Target, a DUF7660 domain-containing protein from Streptomycetaceae: MEERRTSEGGARYFQSISPTPDDEVRSRDELVSFVEGLREDYLRRGHEWENQTLDSFLEALAAWVHASPGWYQNFGKEPPESGDWTFLARALQAATVYE

Starting nanobody, numbered sequentially along its chain: QVQLQESGGGLVQAGGSLRLSCAASGNIRRIVAMGWYRQAPGKERELVAGIAVGVGTGYADSVKGRFTISRDNAKNTVYLQMNSLKPEDTAVYYCAVSQTLRGDDELEFDYWGQGTQVTVSS

Computed backbone of the complex, before any changes:
């Protein structure tokens, strides 16, 4: 079994809050930029993702989209009635860490 | 181990404002959820405001329009700006963070601060 333990930099330190969960993605071009950033995050910090394989990522994405109305409501928000660029970006981001 | 230090609580008159701060330090890799909770005497702890991957920023209905959560990634600090304070806002306020996002519709936080008292007099 491969054990993935990673440490960026060595000494203990506080990581910035990331990914940036509150940014809106309001257009096709912004979604492209978001996905490119997510890829870069995977290449740089993918060892910190809970879902590091395509299989686990797709499973988490489906599970998150299914559960997301409850998460929105618990945060006092209305889930989108239809998909939009922000919803997709947030779902992709959640899939990196949703268990 | 992550340590959270809240500050900014105190006594304030109704209608007044306070700004709470929560500075995070220690051995962490990534924070994916942050929140402010409060607990008044004899009541259950409740989420007041939160930021989480997948959802963004959210607020309890009782504080919408009056409270604003924000963060400063350079300082690893989250804030709660509390305006138009009411006596029913009196409580101990706790900062919490998590490095994982789990559960169906319930935030589970890994680390909690010690709390800061907010008292709103009429």
């Amino acid at each position: 079994m491969e054990e993935r333990r990673t440490s960026e930099g060595g000494a203990r330190y506080f990581q910035s809050i990331s990914p940036t969960p509150d940014d809106e993605v309001r257009s096709r071009d912004e979604l492209v930029s978001f996905v490119e950033g997510l890829r870069e995050d995977y290449l740089r910090r993918g060892h910190e993702w809970e879902n590091q394989t395509l299989d686990s990522f797709l499973e988490a994405l489906a599970a998150w989209v299914h559960a997301s109305p409850g998460w929105y409501q618990n945060f006092g928000k209305e889930p989108p009635e239809s998909g939009d660029w922000t919803f997709l970006a947030r779902a992709l981001q959640a899939a990196t860490v949703y268990e | 181990q992550v340590q959270l230090q809240e500050s900014g609580g105190g006594l304030v008159q109704a209608g007044g404002s306070l700004r709470l701060s929560c500075a995070a330090s220690g051995n962490i890799r990534r924070i994916v959820a942050m929140g402010w909770y409060r607990q008044a005497p004899g009541k259950e702890r409740e989420l007041v405001a939160g930021i989480a991957v997948g959802v963004g920023t959210g607020y309890a209905d009782s504080v919408k329009g009056r409270f604003t959560i924000s963060r400063d990634n350079a300082k690893n600090t989250v804030y709660l700006q509390m305006n138009s304070l009411k006596p029913e806002d009196t409580a101990v306020y706790y900062c919490a963070v998590s490095q994982t996002l789990r559960g169906d519709d319930e935030l589970e936080f890994d680390y909690w601060g010690q709390g800061t008292q907010v008292t709103v007099s009429s």

All structures and outcomes here are computed predictions, and none was measured in a laboratory.

## Step 1: M34F+G50D+L107Q

With M34F+G50D+L107Q, predicted binding suffered badly. No reliable pose emerged, and the starting design remained the incumbent. In CDR3, L107 had lain against target W71 and F75, while M34 and G50 had only grazed the target. Polar glutamine and charged aspartate may have suited that aromatic surface poorly.

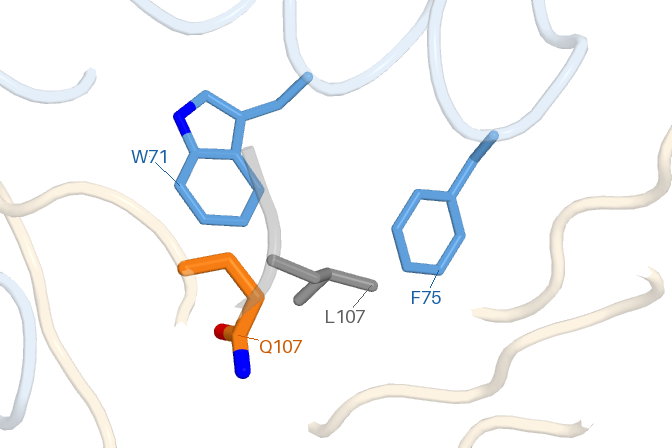
L107Q overlaid on the earlier pose near target W71 and F75, with the old side chain gray, the new one orange and target residues blue. In every panel, a dashed line is a polar contact in that particular model; the text follows the consensus of the predictions, so the two can differ.

## Step 2: I28Y+G54R

I28Y+G54R likely made a far looser binder than the incumbent, with no dependable pose. I28 in CDR1 had made no steady contact, but G54 in CDR2 sat close to target W64, Y72, R90, Q93 and A94. Arginine there may have been crowded, or repelled by R90.

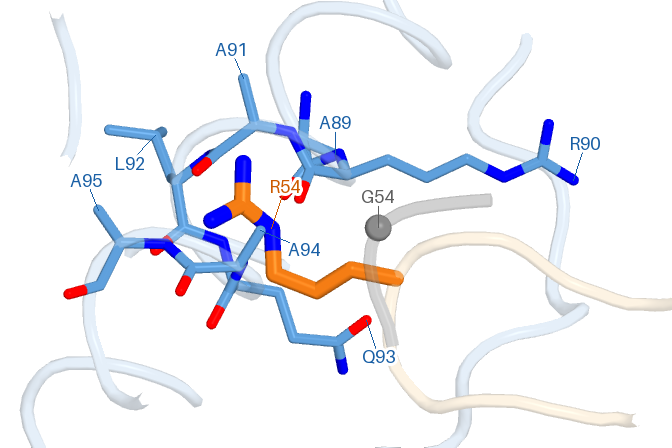
G54R overlaid on the earlier pose beside target R90, Q93 and A94.

## Step 3: G50N+D105H

Once G50N+D105H was in place, the binder was predicted to bind more loosely. N50 packed against target F75, and H105 added target A67 and W71 to the aspartate's contacts. However, binder R29, K64 and D104 lost hydrogen bonds, perhaps outweighing those gains.

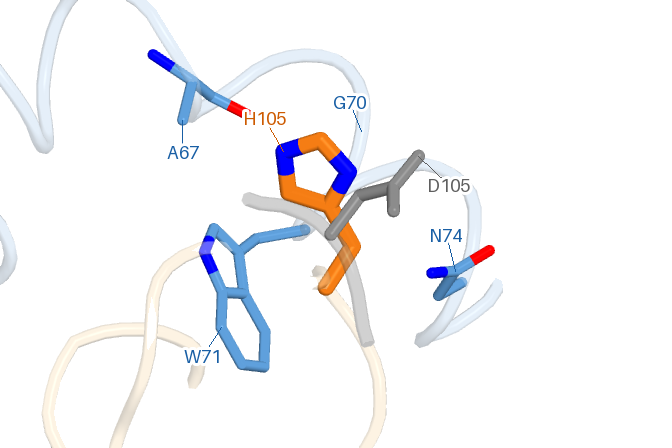
D105H with target A67, G70, W71 and N74.

## Step 4: V55R+L101R

Making V55R+L101R sent predicted binding sharply down, leaving no credible pose. V55 in CDR2 and L101 in CDR3 had both rested on target W64 and W71, with L101 also reaching A94, V97 and Y98. Two long, charged side chains probably fitted this hydrophobic patch badly.

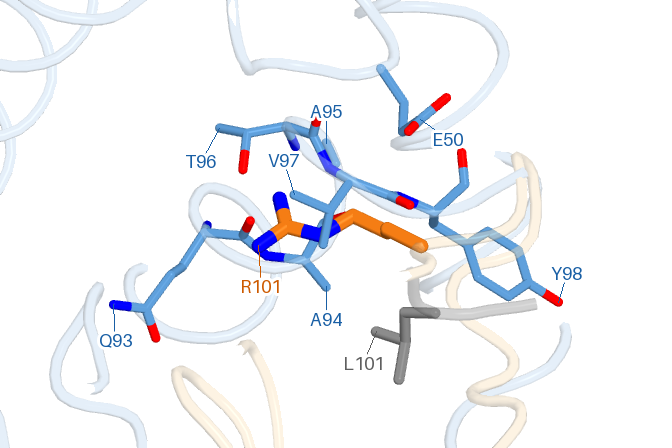
L101R overlaid on the earlier pose near target A94, V97 and Y98.

## Step 5: G54Q+G58L

For G54Q+G58L, modelled binding suffered. Both CDR2 glycines had made only glancing contact; Q54 now met target R90 and hydrogen-bonded to Q93, while L58 lay on F75. The pose shifted, and binder V53 lost its packing on target Q93 and A94, suggesting that the added bulk displaced the loop.

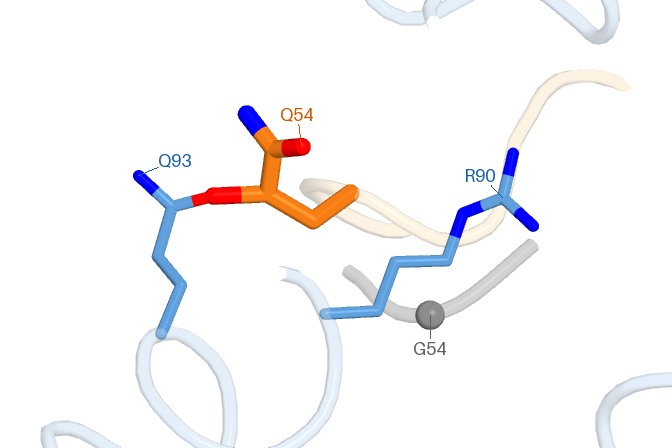
G54Q with target R90 and Q93, the old binder overlaid on the new pose.

## Step 6: G58E+L101W

G58E+L101W likely loosened binding greatly, and no pose could be trusted. Tryptophan preserved the hydrophobic character of position 101 but may have been too large for the leucine's place among target W64, W71 and Y98. Glutamate at 58 also brought charge near target F75, so the cause remained uncertain.

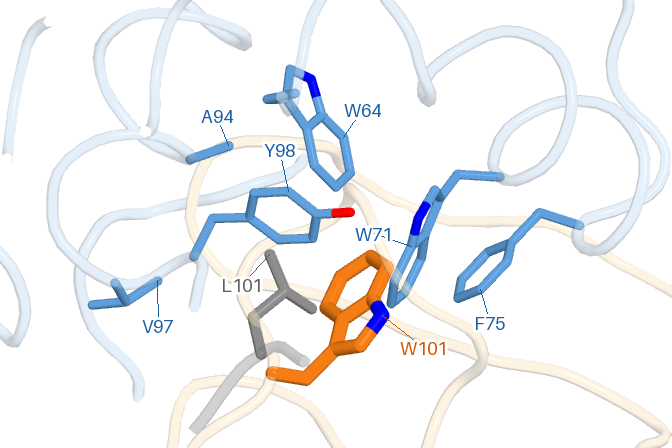
L101W overlaid on the earlier pose among target W64, W71, V97 and Y98.

## Step 7: V53I+E106R

Once it carried V53I+E106R, the binder was predicted to bind more tightly, and it became the incumbent. In CDR2, I53 kept the valine's packing on target Q93 and A94 and exchanged P19 for I17. In CDR3, E106 had skimmed target W71 and N74, whereas R106 made no steady contact. With several contacts lost elsewhere, the interface did not clearly explain the gain.

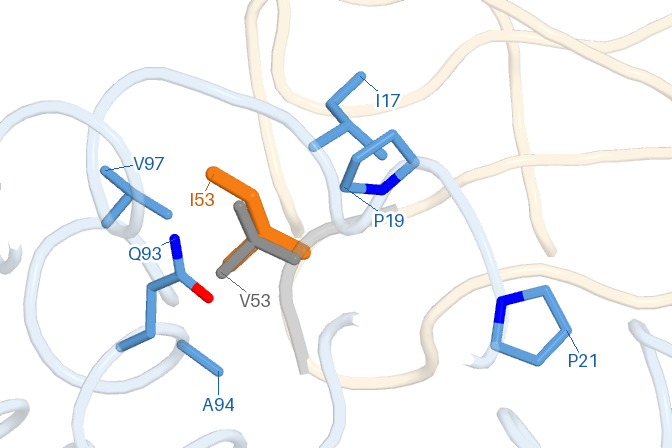
V53I with target I17, P19, Q93 and A94.

## Step 8: R29Y+G56N

Introducing R29Y+G56N drove predicted binding far down, with no reliable pose. Tyrosine removed the salt bridge that R29 in CDR1 made with target E50 in the incumbent. Asparagine replaced a CDR2 glycine lying near target F75, K77 and R90, where a polar side chain may have fitted poorly.

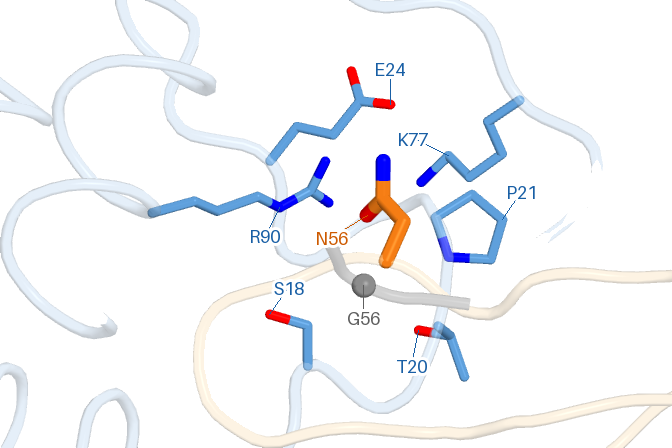
G56N overlaid on the earlier pose near target P21, K77 and R90.

## Step 9: V32L+G56P+T100R

With V32L+G56P+T100R, predicted binding improved, and the variant became the incumbent. L32 in CDR1 stayed on target V97. P56 packed against target Y72, K77 and R90, where glycine had offered little, and may have stiffened CDR2. In CDR3, R100 turned a faint contact with target E99 into a salt bridge. These gains plausibly outweighed the backbone hydrogen bonds lost by binder V55.

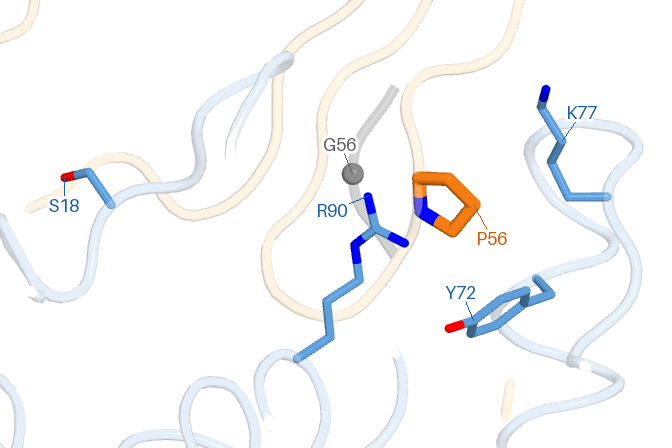
G56P with target Y72, K77 and R90.

## Step 10: I51N+D104S

I51N+D104S likely gave a tighter binder, and it replaced the incumbent. Both positions lost contacts: N51 kept only target P21 from a patch that had included P19 and T20, and S104 kept the backbone hydrogen bond to target Y98 but not to W71. The benefit may have arisen elsewhere, as binder T57 gained hydrogen bonds to target D22 and binder F109 settled on target F75.

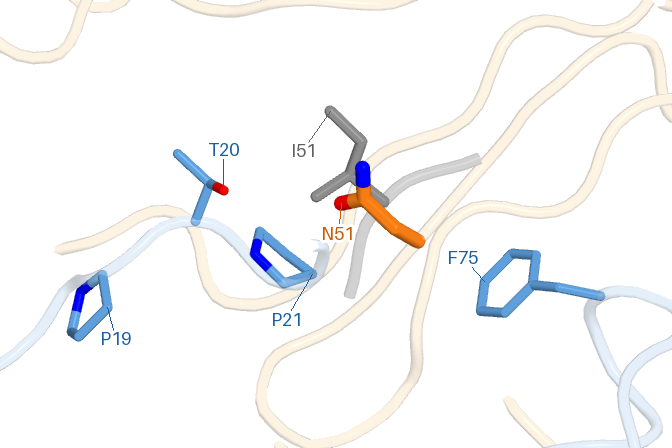
I51N with target P19, T20 and P21.

## Step 11: G103L+L107F

Once G103L+L107F was introduced, the binder was expected to bind more loosely. L103 packed on target Y98 and E99 but gave up the glycine's backbone hydrogen bond to Y98. F107 retained the leucine's packing but lost its hydrogen bond to target N74. Binder L101 also left target W64 and V97, suggesting that the larger side chains unseated CDR3.

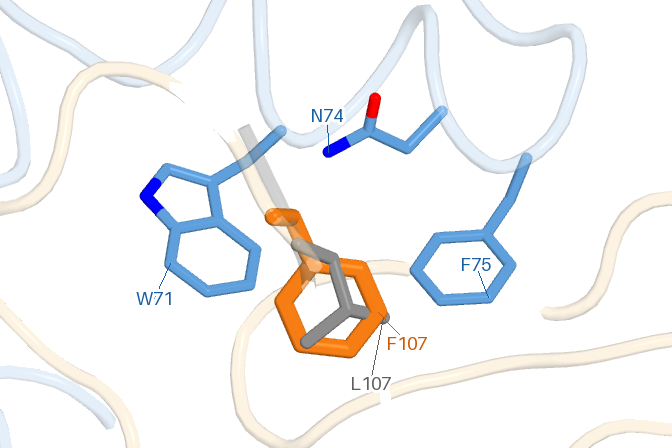
L107F with target W71, N74 and F75.

## Step 12: G50I+N51F

Making G50I+N51F lowered predicted binding steeply. I50 pressed on target F75, and position 51 moved from target P21 to D22. The pose shifted, framework L47 lost target F75, and binder S104 and L107 lost backbone hydrogen bonds. Bulk at the base of CDR2 may have levered the binder out of position.

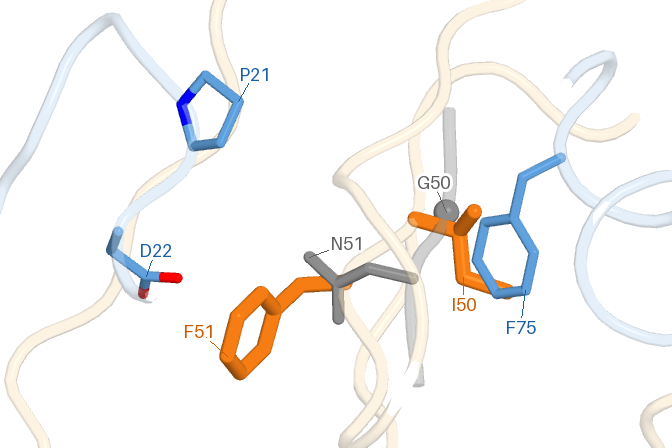
N51F and G50I with target P21, D22 and F75.

## Step 13: I53R+G54N

For I53R+G54N, modelled binding suffered severely, and no convincing pose remained. I53 had packed on target Q93, and its replacement put a positive charge in the vicinity of target R90. Asparagine, like arginine and glutamine before it, may have needed more room than position 54 allowed.

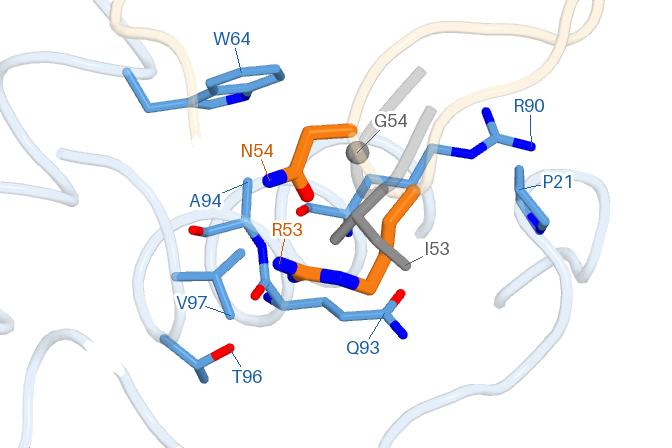
I53R and G54N overlaid on the earlier pose near target W64, R90, Q93 and A94.

## Step 14: P56G+L101E+L107P

P56G+L101E+L107P likely produced a much looser binder. The pose shifted, and G56 lost the proline's packing. E101 kept the backbone hydrogen bond with target E99 but lost W64 and V97, as might be expected of a charge on a hydrophobic surface. P107 still packed but, lacking an amide hydrogen, could not donate a backbone hydrogen bond to target N74.

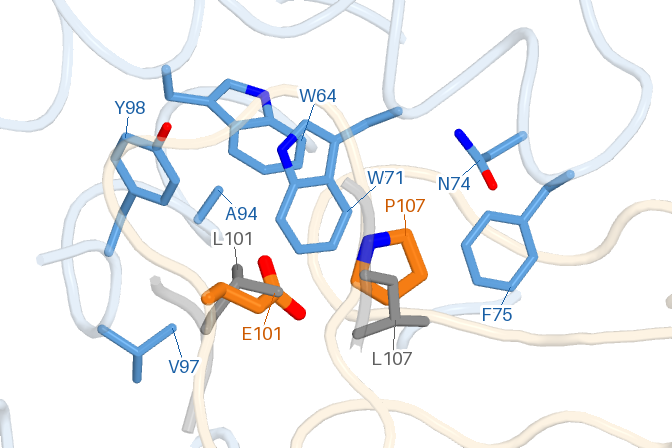
L101E and L107P with target W64, W71, N74, F75, V97 and Y98.

## Step 15: A52F+P56G

Once given A52F+P56G, the binder was predicted to bind far more loosely. F52 in CDR2 reached target W64, W71 and F75, but binder L107 lost W71 and binder F109 lost F75, so the new ring may have competed with CDR3. G56 again forfeited the packing on target Y72, K77 and R90.

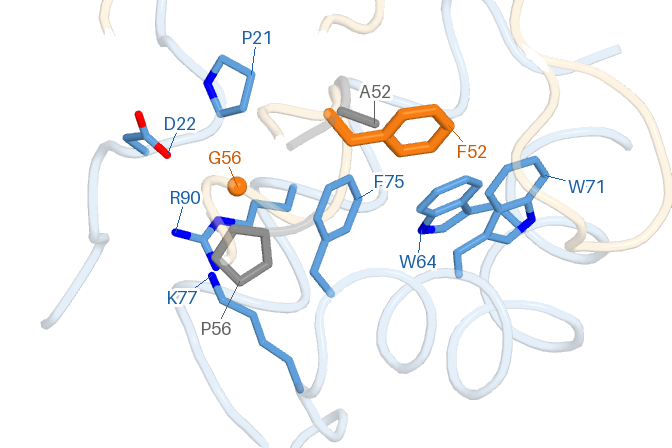
P56G and A52F with target W64, W71, F75, K77 and R90.

## Step 16: V55I+S104G+D105K

Introducing V55I+S104G+D105K sent predicted binding down. I55 met the same target aromatics as valine, and the backbone hydrogen bond at 104 moved from target Y98 to W71. K105 lost the aspartate's packing on target G70 and its hydrogen bond to N74, while binder G103 released Y98. The cost therefore seemed to lie in CDR3.

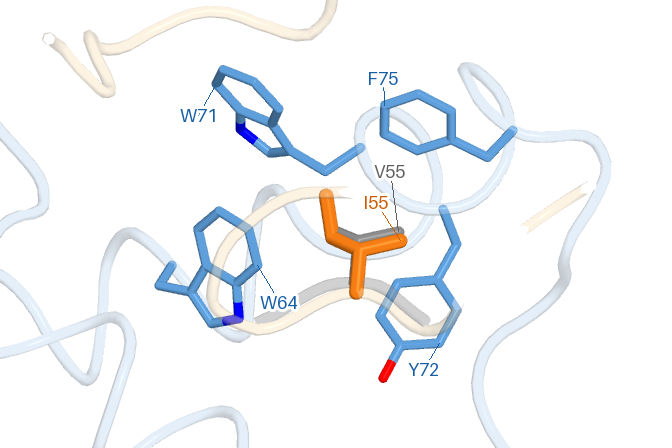
V55I with target W64, W71, Y72 and F75.

## Step 17: G50T+P56T+D105L

With G50T+P56T+D105L, predicted binding suffered heavily, and no dependable pose was found. The mutations added bulk beside target F75, removed the proline ring near target Y72, and replaced the aspartate beside target G70 and N74. Any of the three could have been responsible.

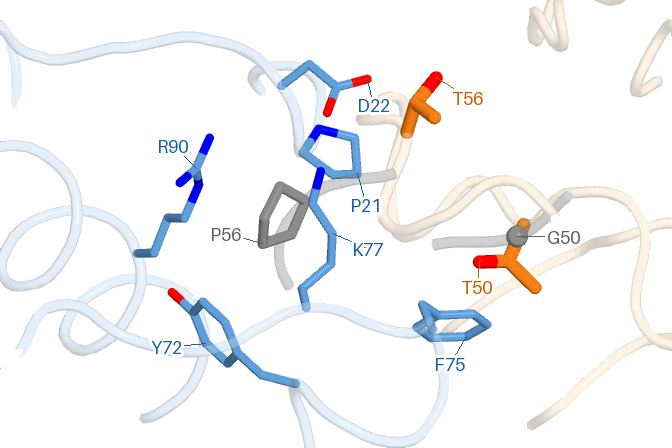
P56T and G50T overlaid on the earlier pose near target Y72, F75, K77 and R90.

## What the target wants

The best design was the incumbent from step 10, carrying V32L+I51N+V53I+G56P+T100R+D104S+E106R. It had a confidently modelled interface and was predicted to bind far better than the start.

Final sequence: QVQLQESGGGLVQAGGSLRLSCAASGNIRRILAMGWYRQAPGKERELVAGNAIGVPTGYADSVKGRFTISRDNAKNTVYLQMNSLKPEDTAVYYCAVSQRLRGSDRLEFDYWGQGTQVTVSS

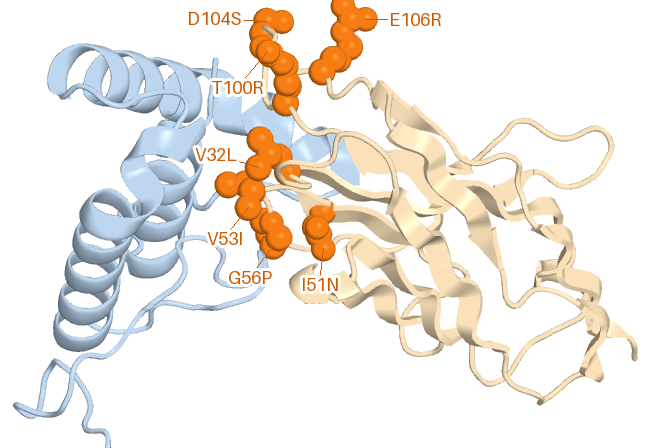
The final complex, with the target pale blue, the binder pale orange and side chains that differ from the start as orange spheres.

Because mutations always came in groups, the preferences of single positions are inferences. The predictions favored medium-sized aliphatic side chains on the target's aromatic surface: binder V55 and L101 on W64 and W71, and binder L107 on W71 and F75. Binder L47 and F109 also covered F75, while binder L32 and I53 packed on target V97 and Q93, respectively.

Around that core, they favored proline at 56 against target Y72, K77 and R90, and arginine at 100 opposite target E99. Backbone hydrogen bonds completed the fit, from binder T57 to target D22 and K77, L101 to E99, G103 and S104 to Y98, and D105 and L107 to N74.

The predictions disfavored variants with charge at 55 or 101, aromatic bulk at 51, 52, 101 or 107, or replacements for D105 or the glycines at 50, 54, 58 and 103. New contacts repeatedly came at the expense of existing ones, so the predictions favored keeping these small residues small and both loops seated.